The site on this anti-sigma factor antagonist from Leptospiraceae posed a problem of mixed chemistry. Its helices and loops expose greasy and aromatic side chains beside lysines and aspartates, so an antibody must cover the nonpolar surface without stranding the charges.

Target: MVIRETSSNQVVVITIEGEVDLYNAKELKDILDDKMRKHQYEIVVNLEKVPFMDSSGIGTLVTAMYKLKKYHGNLKVCSVHGSVAKVFKMTGMESHLEVFDTEEMAVQSLISERNSHSD

Starting antibody Fv: VH: EVQLVESGGGLVQPGGSLRLSCAASGFDDDFKVMHWVRQAPGKGLEWVASIWIEIGFGYYADSVKGRFTISADTSKNTAYLQMNSLRAEDTAVYYCARIEPDRKRRTGNIYWGQGTLVTVSS VL: DIQMTQSPSSLSASVGDRVTITCRASQSTYGYEAWYQQKPGKAPKLLIYSASNLASGVPSRFSGSRSGTDFTLTISSLQPEDFATYYCQQFLASPFSGSTFGQGTKVEIK

Predicted complex (target, then binder):
Amino acid sequence: MVIRETSSNQVVVITIEGEVDLYNAKELKDILDDKMRKHQYEIVVNLEKVPFMDSSGIGTLVTAMYKLKKYHGNLKVCSVHGSVAKVFKMTGMESHLEVFDTEEMAVQSLISERNSHSD
Amino acid sequence: EVQLVESGGGLVQPGGSLRLSCAASGFDDDFKVMHWVRQAPGKGLEWVASIWIEIGFGYYADSVKGRFTISADTSKNTAYLQMNSLRAEDTAVYYCARIEPDRKRRTGNIYWGQGTLVTVSS
Amino acid sequence: DIQMTQSPSSLSASVGDRVTITCRASQSTYGYEAWYQQKPGKAPKLLIYSASNLASGVPSRFSGSRSGTDFTLTISSLQPEDFATYYCQQFLASPFSGSTFGQGTKVEIK
């Protein structure tokens, strides 16, 4: 699993390449926890290059989202496809995580949420 | 050392209620999912429910949905299974289980408690 | 619901035999399949996870494989401590989905 970080309008974008499973999900968890420690509470996780994700990967994302909400932030997911998309749909994951077709849509959604809290 | 200890089993009449506990110790805090699995006398294994302890989210087998509730108390590192509207077919040994990965070796083990017997009988 | 049909329900074998147990899922799971060993009066022990990965501390004579919806547990050379009941289990890749165990296979001494 390879993880890359970028920023877009003060939103952290975490791009994952490779499978996420029980054995490597800790790497993802540690990065997400590091963002929270650095007061970066608006996160998009891009899954375009993730061909497989198990319950530990999904659980890592959901746990991070609930933690970020305690800091008035959020975690959103984009570019889910293949078997990961089928698992997300079958498990009703959309009731827990907002999923977007593109990174740009996910980033814009977080910016929109930020602006409505400013009002 | 990793340890899981179930408690709360016993004899109960049909329609009654019982609460099982699973106390965990020695586990890594990075991933906390606890499972309940049951085994009726002379029968095979049946998954019952799971909980993501950090967020309190539970999921259930169809055979127990609406009757059983899984929960956790993170301050005590303990998961609970509240069993309501018990039926004769709920008679089983109930195990809690948790996976502990060995990321260094890219292997894993599942730890099981000793089991606690629930008997639903008139 | 996804059903796991395990076969055979029992078998008799001698020490040193190659033993094969199969499970068939009623539909594609997109998830994990696991194998467990259970001895009388004991909790189940994980042997294989994700269809083919050997669990910690499990001897290398145990192996698992997948072909479509068919999952196989193989014991390459049966040992005296391997006489037990074996279960397959399937998960989807999330605890939010259902899970099912096979009915079990009892491996007995011939």

All structures and binding effects described here were computed, not measured. Numbering is sequential along each chain.

## Mutant 1

Heavy-chain F31L with light-chain Y30F and Y32F scored below the starting design. The tyrosines had rested against target Lys86 and Phe52, respectively, while heavy-chain Phe31 grazed target Ser56. The mutant could not be placed reliably, so any role for the lost hydroxyls remained unclear.

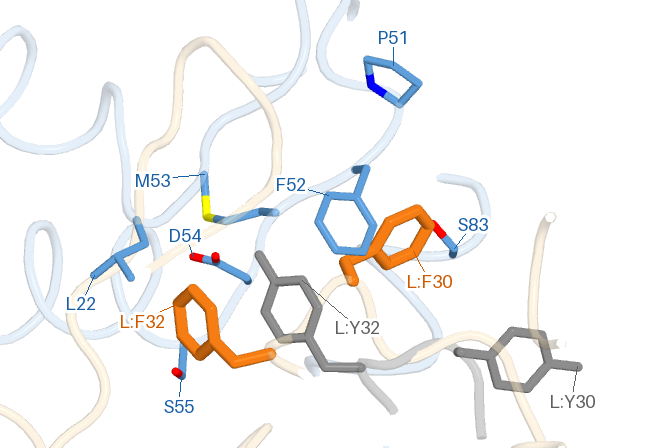
Light-chain Y30F and Y32F overlaid on the earlier pose near target Phe52, Asp54 and Ser83, with old side chains gray, new ones orange and target residues blue. In every panel, a dashed line is a polar contact in that particular model; the discussion ignores those that don't recur across predictions.

## Mutant 2

With heavy-chain W52N and R103S and light-chain A93S, the modelled interaction got weaker. The tryptophan had covered target Ile58 and Gly59, the arginine target Tyr23 and Lys26, and the alanine target Asp54 and Val87. Small polar replacements may have packed poorly, but their positions were uncertain.

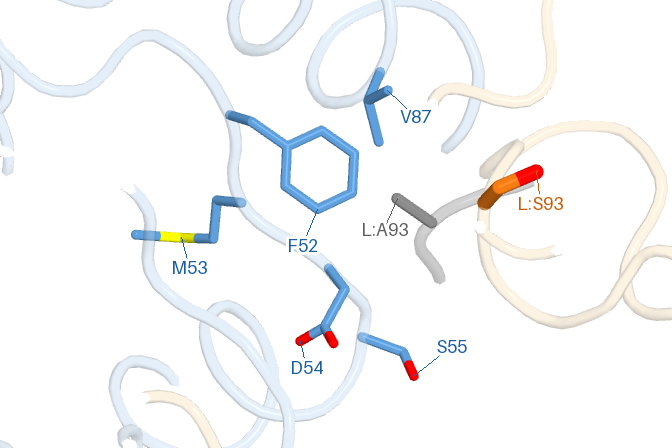
Light-chain A93S overlaid on the earlier pose near target Asp54, Ser55 and Val87.

## Mutant 3

Light-chain L92F and A93S were expected to hurt. The leucine had touched target Met90, and no dependable arrangement emerged afterward. A93S had now featured in two setbacks, hinting that a hydroxyl was unwelcome beside target Val87, though it was never tested alone.

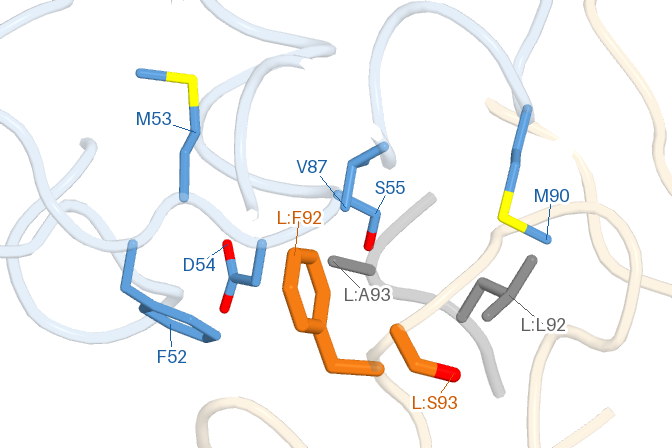
Light-chain L92F and A93S near target Phe52, Val87 and Met90.

## Mutant 4

Heavy-chain I55L with light-chain Y32F scored about level with the starting design and was not kept. In a shifted pose, the leucine reached target Val62 as well as Thr63, and the phenylalanine target Asp54 as well as Phe52. These added contacts brought no clear predicted benefit.

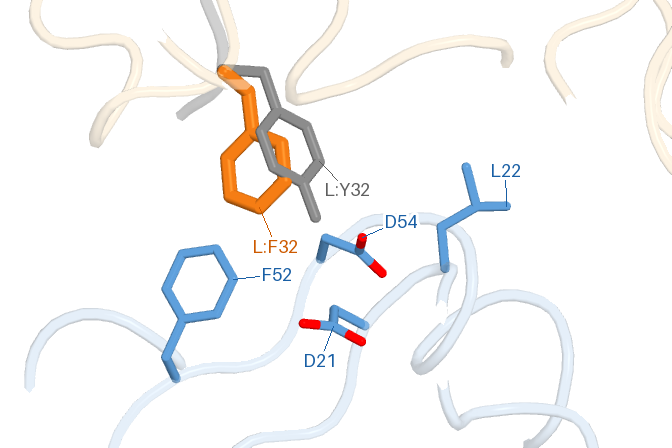
Light-chain Y32F near target Phe52 and Asp54.

## Mutant 5

For heavy-chain P101Y and T107S, the predicted effect was negative. The proline had nestled against target Leu22 and Tyr23, and the threonine skimmed that same tyrosine. Losing proline's rigid ring may have reshaped the loop, although the new geometry was unresolved.

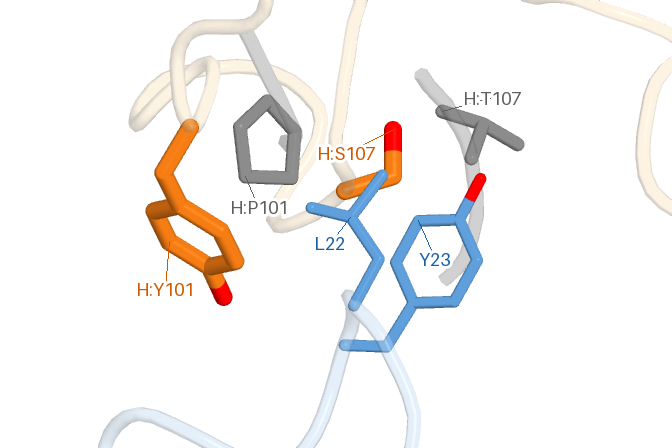
Heavy-chain P101Y and T107S overlaid on the earlier pose near target Leu22 and Tyr23.

## Mutant 6

Heavy-chain E54Q and D102V scored far below the starting design. The glutamate had touched target Thr63 and formed a salt bridge with Lys67, whereas the aspartate only brushed target Tyr23. Neutral glutamine cannot keep that bridge, a plausible cost, but the model settled on no clear placement.

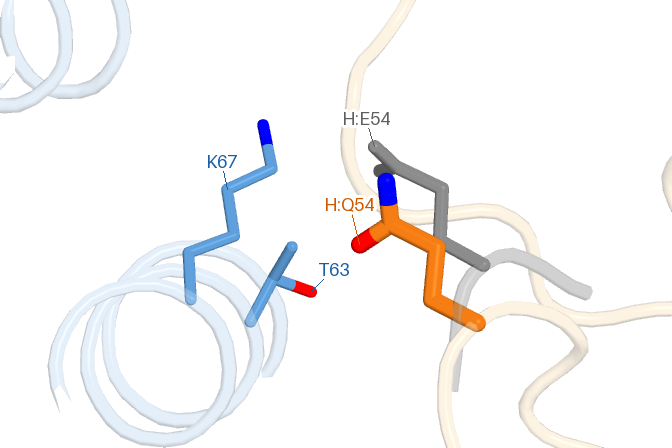
Heavy-chain E54Q overlaid on the earlier pose near target Thr63 and Lys67.

## Mutant 7

Heavy-chain P101V with light-chain Y32V was inferior by the score. Valines replaced the proline beside target Leu22 and Tyr23 and the aromatic ring against target Phe52. Either loss could have mattered, and the structure was too uncertain to separate them.

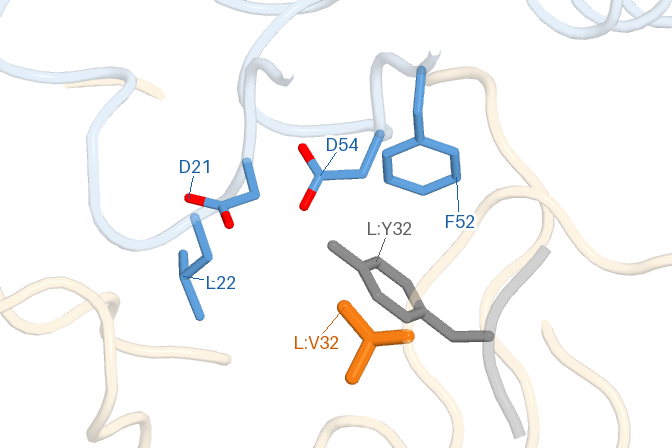
Light-chain Y32V overlaid on the earlier pose near target Phe52 and Asp54.

## Mutant 8

Heavy-chain R106K and light-chain S94D weakened the modelled interaction. The arginine had paired with target Asp21, and the serine lay against target Thr91. Lysine preserves the positive charge, so burying the new aspartate was perhaps the greater cost, though no trustworthy structure confirmed this.

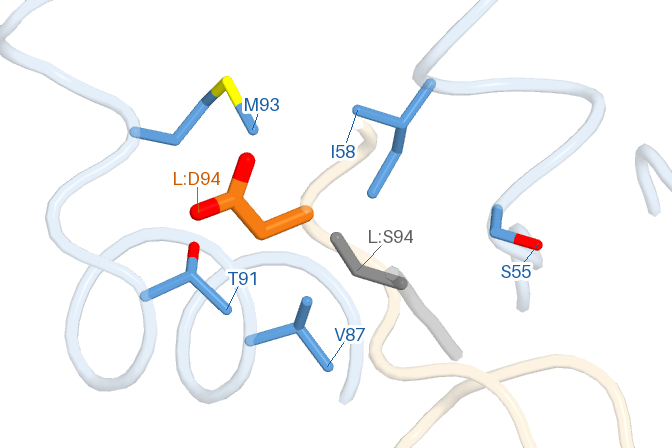
Light-chain S94D near target Ser55, Ile58 and Thr91.

## Mutant 9

Heavy-chain F31P and D102Y with light-chain Y30T were expected to hurt badly. The original heavy-chain residues had only grazed target Ser56 and Tyr23, while the light-chain tyrosine leaned on target Lys86. With the mutant's placement unresolved, contacts did not explain so large a drop.

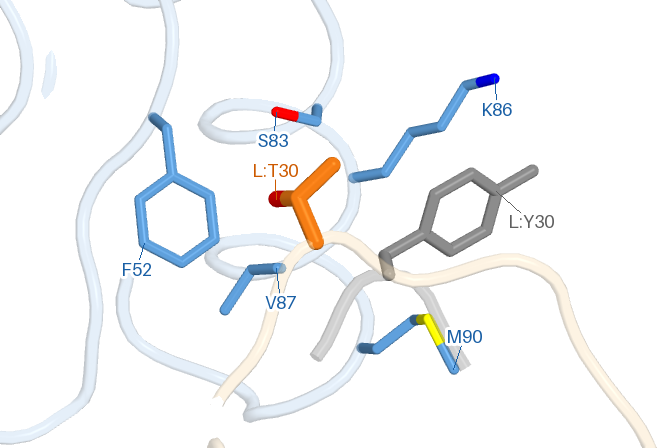
Light-chain Y30T overlaid on the earlier pose near target Phe52, Ser83 and Lys86.

## Mutant 10

Heavy-chain D102M with light-chain L92Q was far inferior by the score. Polar glutamine replaced the leucine against target Met90, and the complex was poorly defined. Every mutant lacking heavy-chain Asp102 had fallen steeply despite its marginal contact with target Tyr23, suggesting a role in loop shape or charge balance.

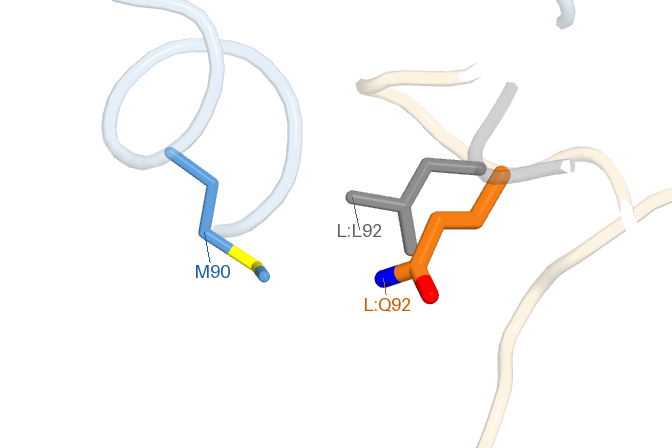
Light-chain L92Q overlaid on the earlier pose near target Met90.

## Mutant 11

Heavy-chain D30N, F31I and T107A had a negative predicted effect. The aspartate had formed a salt bridge with target Lys26 and touched Lys29, while the other two made only glancing contacts. Lost charge pairing was a reasonable suspect, but the new contacts could not be established.

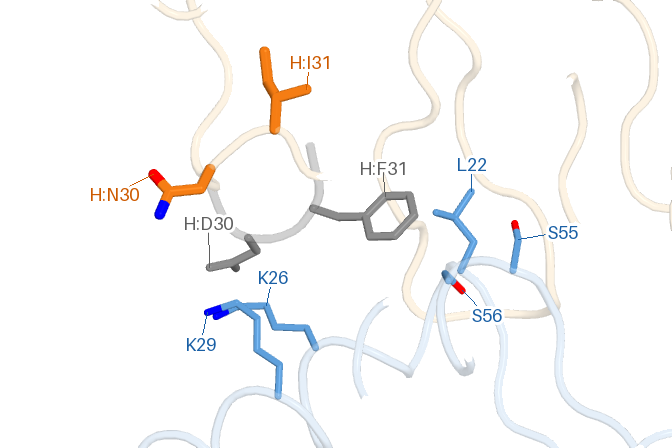
Heavy-chain D30N and F31I overlaid on the earlier pose near target Lys26, Lys29 and Ser56.

## Mutant 12

With heavy-chain F57L and light-chain L92Y, the modelled interaction got much stronger, and this became the best design so far. Heavy-chain Leu57 kept the contact with target His96. Light-chain Tyr92 spanned target Phe52, Val87 and Met90, where leucine had reached only Met90. That broader nonpolar coverage may have helped, though neither substitution was isolated.

Elsewhere, heavy-chain Trp52 and Arg106 gained hydrogen bonds to target Thr63 and Tyr23, respectively, while some packing around target Leu22, Tyr23 and Lys26 disappeared.

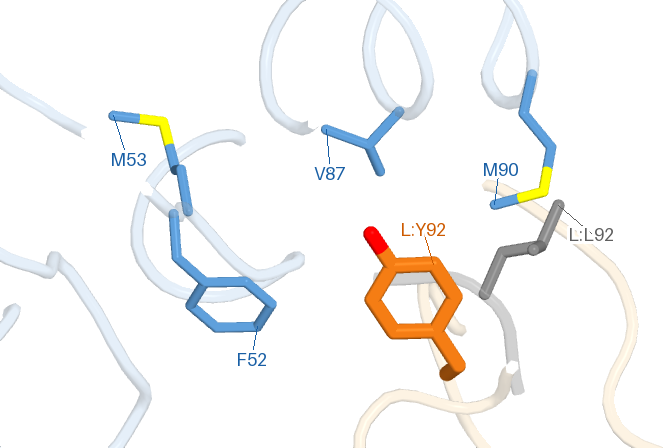
Light-chain L92Y near target Phe52, Val87 and Met90.

## Mutant 13

Light-chain S50K and F96H scored far below mutant 12. The phenylalanine had sat among target Ser55, Ile58, Gly59, Thr91 and Met93, but histidine merely brushed target Met90 and Thr91 in a shifted pose. Where serine had skimmed target Tyr23, lysine made salt bridges with target Glu19 and Asp21, apparently too little to offset the lost packing.

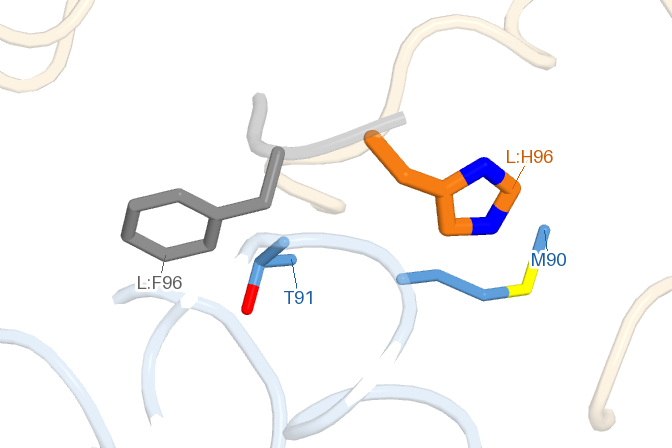
Light-chain F96H near target Met90 and Thr91, with the old binder overlaid on the new pose.

## Mutant 14

Heavy-chain F31H and W52M were expected to help relative to mutant 12, and both were carried forward. Histidine lay against target Lys29, whereas phenylalanine had only grazed target Ser56. Methionine kept tryptophan's contact with target Gly59 without its hydrogen bond to Thr63, so that bond seemed dispensable. Heavy-chain Arg103 also regained contact with target Lys26.

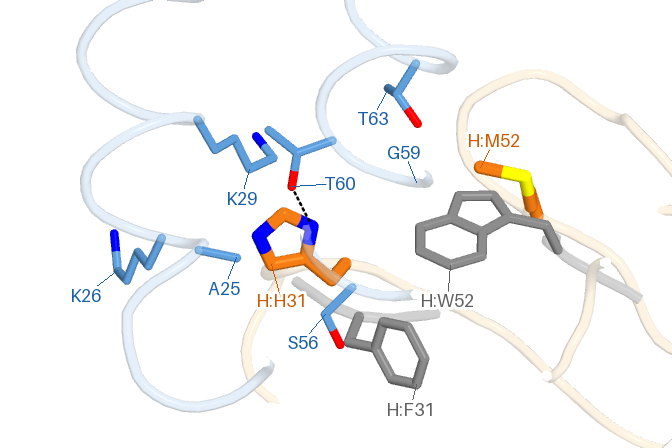
Heavy-chain F31H and W52M near target Lys29, Gly59 and Thr63.

## Mutant 15

For heavy-chain R106Y and light-chain F96D, the predicted effect against mutant 14 was strongly negative. The arginine had paired with target Asp21 and engaged Tyr23, and the phenylalanine had occupied the patch around target Ile58 and Met93. No reliable geometry emerged, but removing a salt bridge and introducing charge at a greasy patch were both plausible penalties.

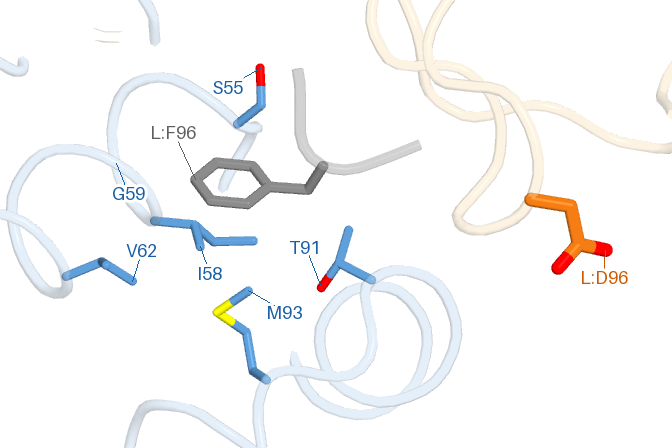
Light-chain F96D overlaid on the earlier pose near target Ile58, Thr91 and Met93.

## Mutant 16

Heavy-chain D28T with light-chain T29I and A93L scored above mutant 14, and all three were kept. The first two positions had no lasting target contact before or after. Light-chain Leu93 settled against target Met90 and Thr91, which alanine had scarcely reached, while light-chain Tyr92 lost its contacts with target Phe52, Val87 and Met90. Leucine may have taken over part of that packing, but its contribution was not isolated.

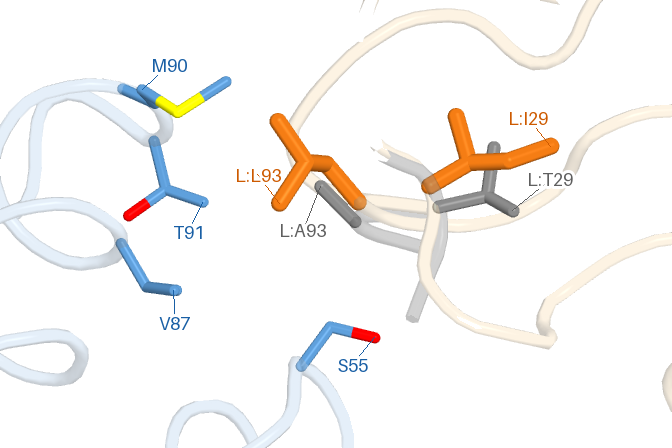
Light-chain A93L and T29I with target Val87, Met90 and Thr91.

## What the predictions favored

Mutant 16 was the best overall and scored far above the start. It carried heavy-chain D28T, F31H, W52M and F57L and light-chain T29I, L92Y and A93L.

Final design: VH: EVQLVESGGGLVQPGGSLRLSCAASGFTDDHKVMHWVRQAPGKGLEWVASIMIEIGLGYYADSVKGRFTISADTSKNTAYLQMNSLRAEDTAVYYCARIEPDRKRRTGNIYWGQGTLVTVSS VL: DIQMTQSPSSLSASVGDRVTITCRASQSIYGYEAWYQQKPGKAPKLLIYSASNLASGVPSRFSGSRSGTDFTLTISSLQPEDFATYYCQQFYLSPFSGSTFGQGTKVEIK

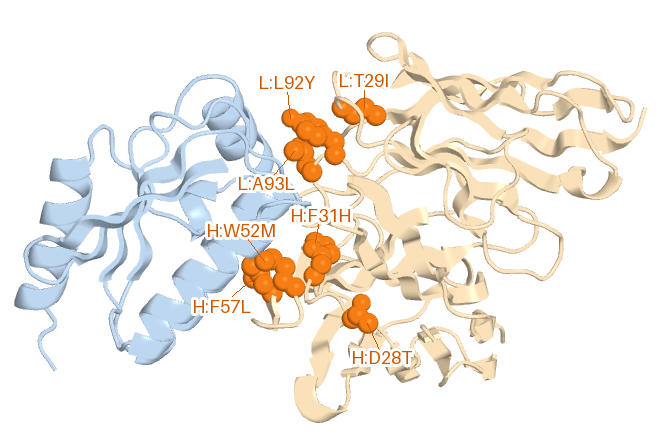
The final complex, with the target pale blue, the binder pale orange and side chains that differ from the start as orange spheres.

The predictions favored a nonpolar center. In the confidently modelled final interface, light-chain Phe96 lay among target Ile58, Gly59 and Met93, and light-chain Leu93 against target Met90 and Thr91. Heavy-chain Met52, Ile55 and Leu57 covered the target helix from Gly59 to Tyr66, while the rings of light-chain Tyr30 and Tyr32 met target Phe52.

Around this center they favored complementary charges: heavy-chain Asp30 and Glu54 facing target Lys26, Lys29 and Lys67, and heavy-chain Arg106 facing target Asp21. Heavy-chain Pro101 and Arg103 covered the target's Leu22–Tyr23 loop.

Although substitutions always came in groups, the predictions argued against neutralizing those charges, replacing heavy-chain Pro101 or Asp102, or putting polar side chains at light-chain positions 93 and 96.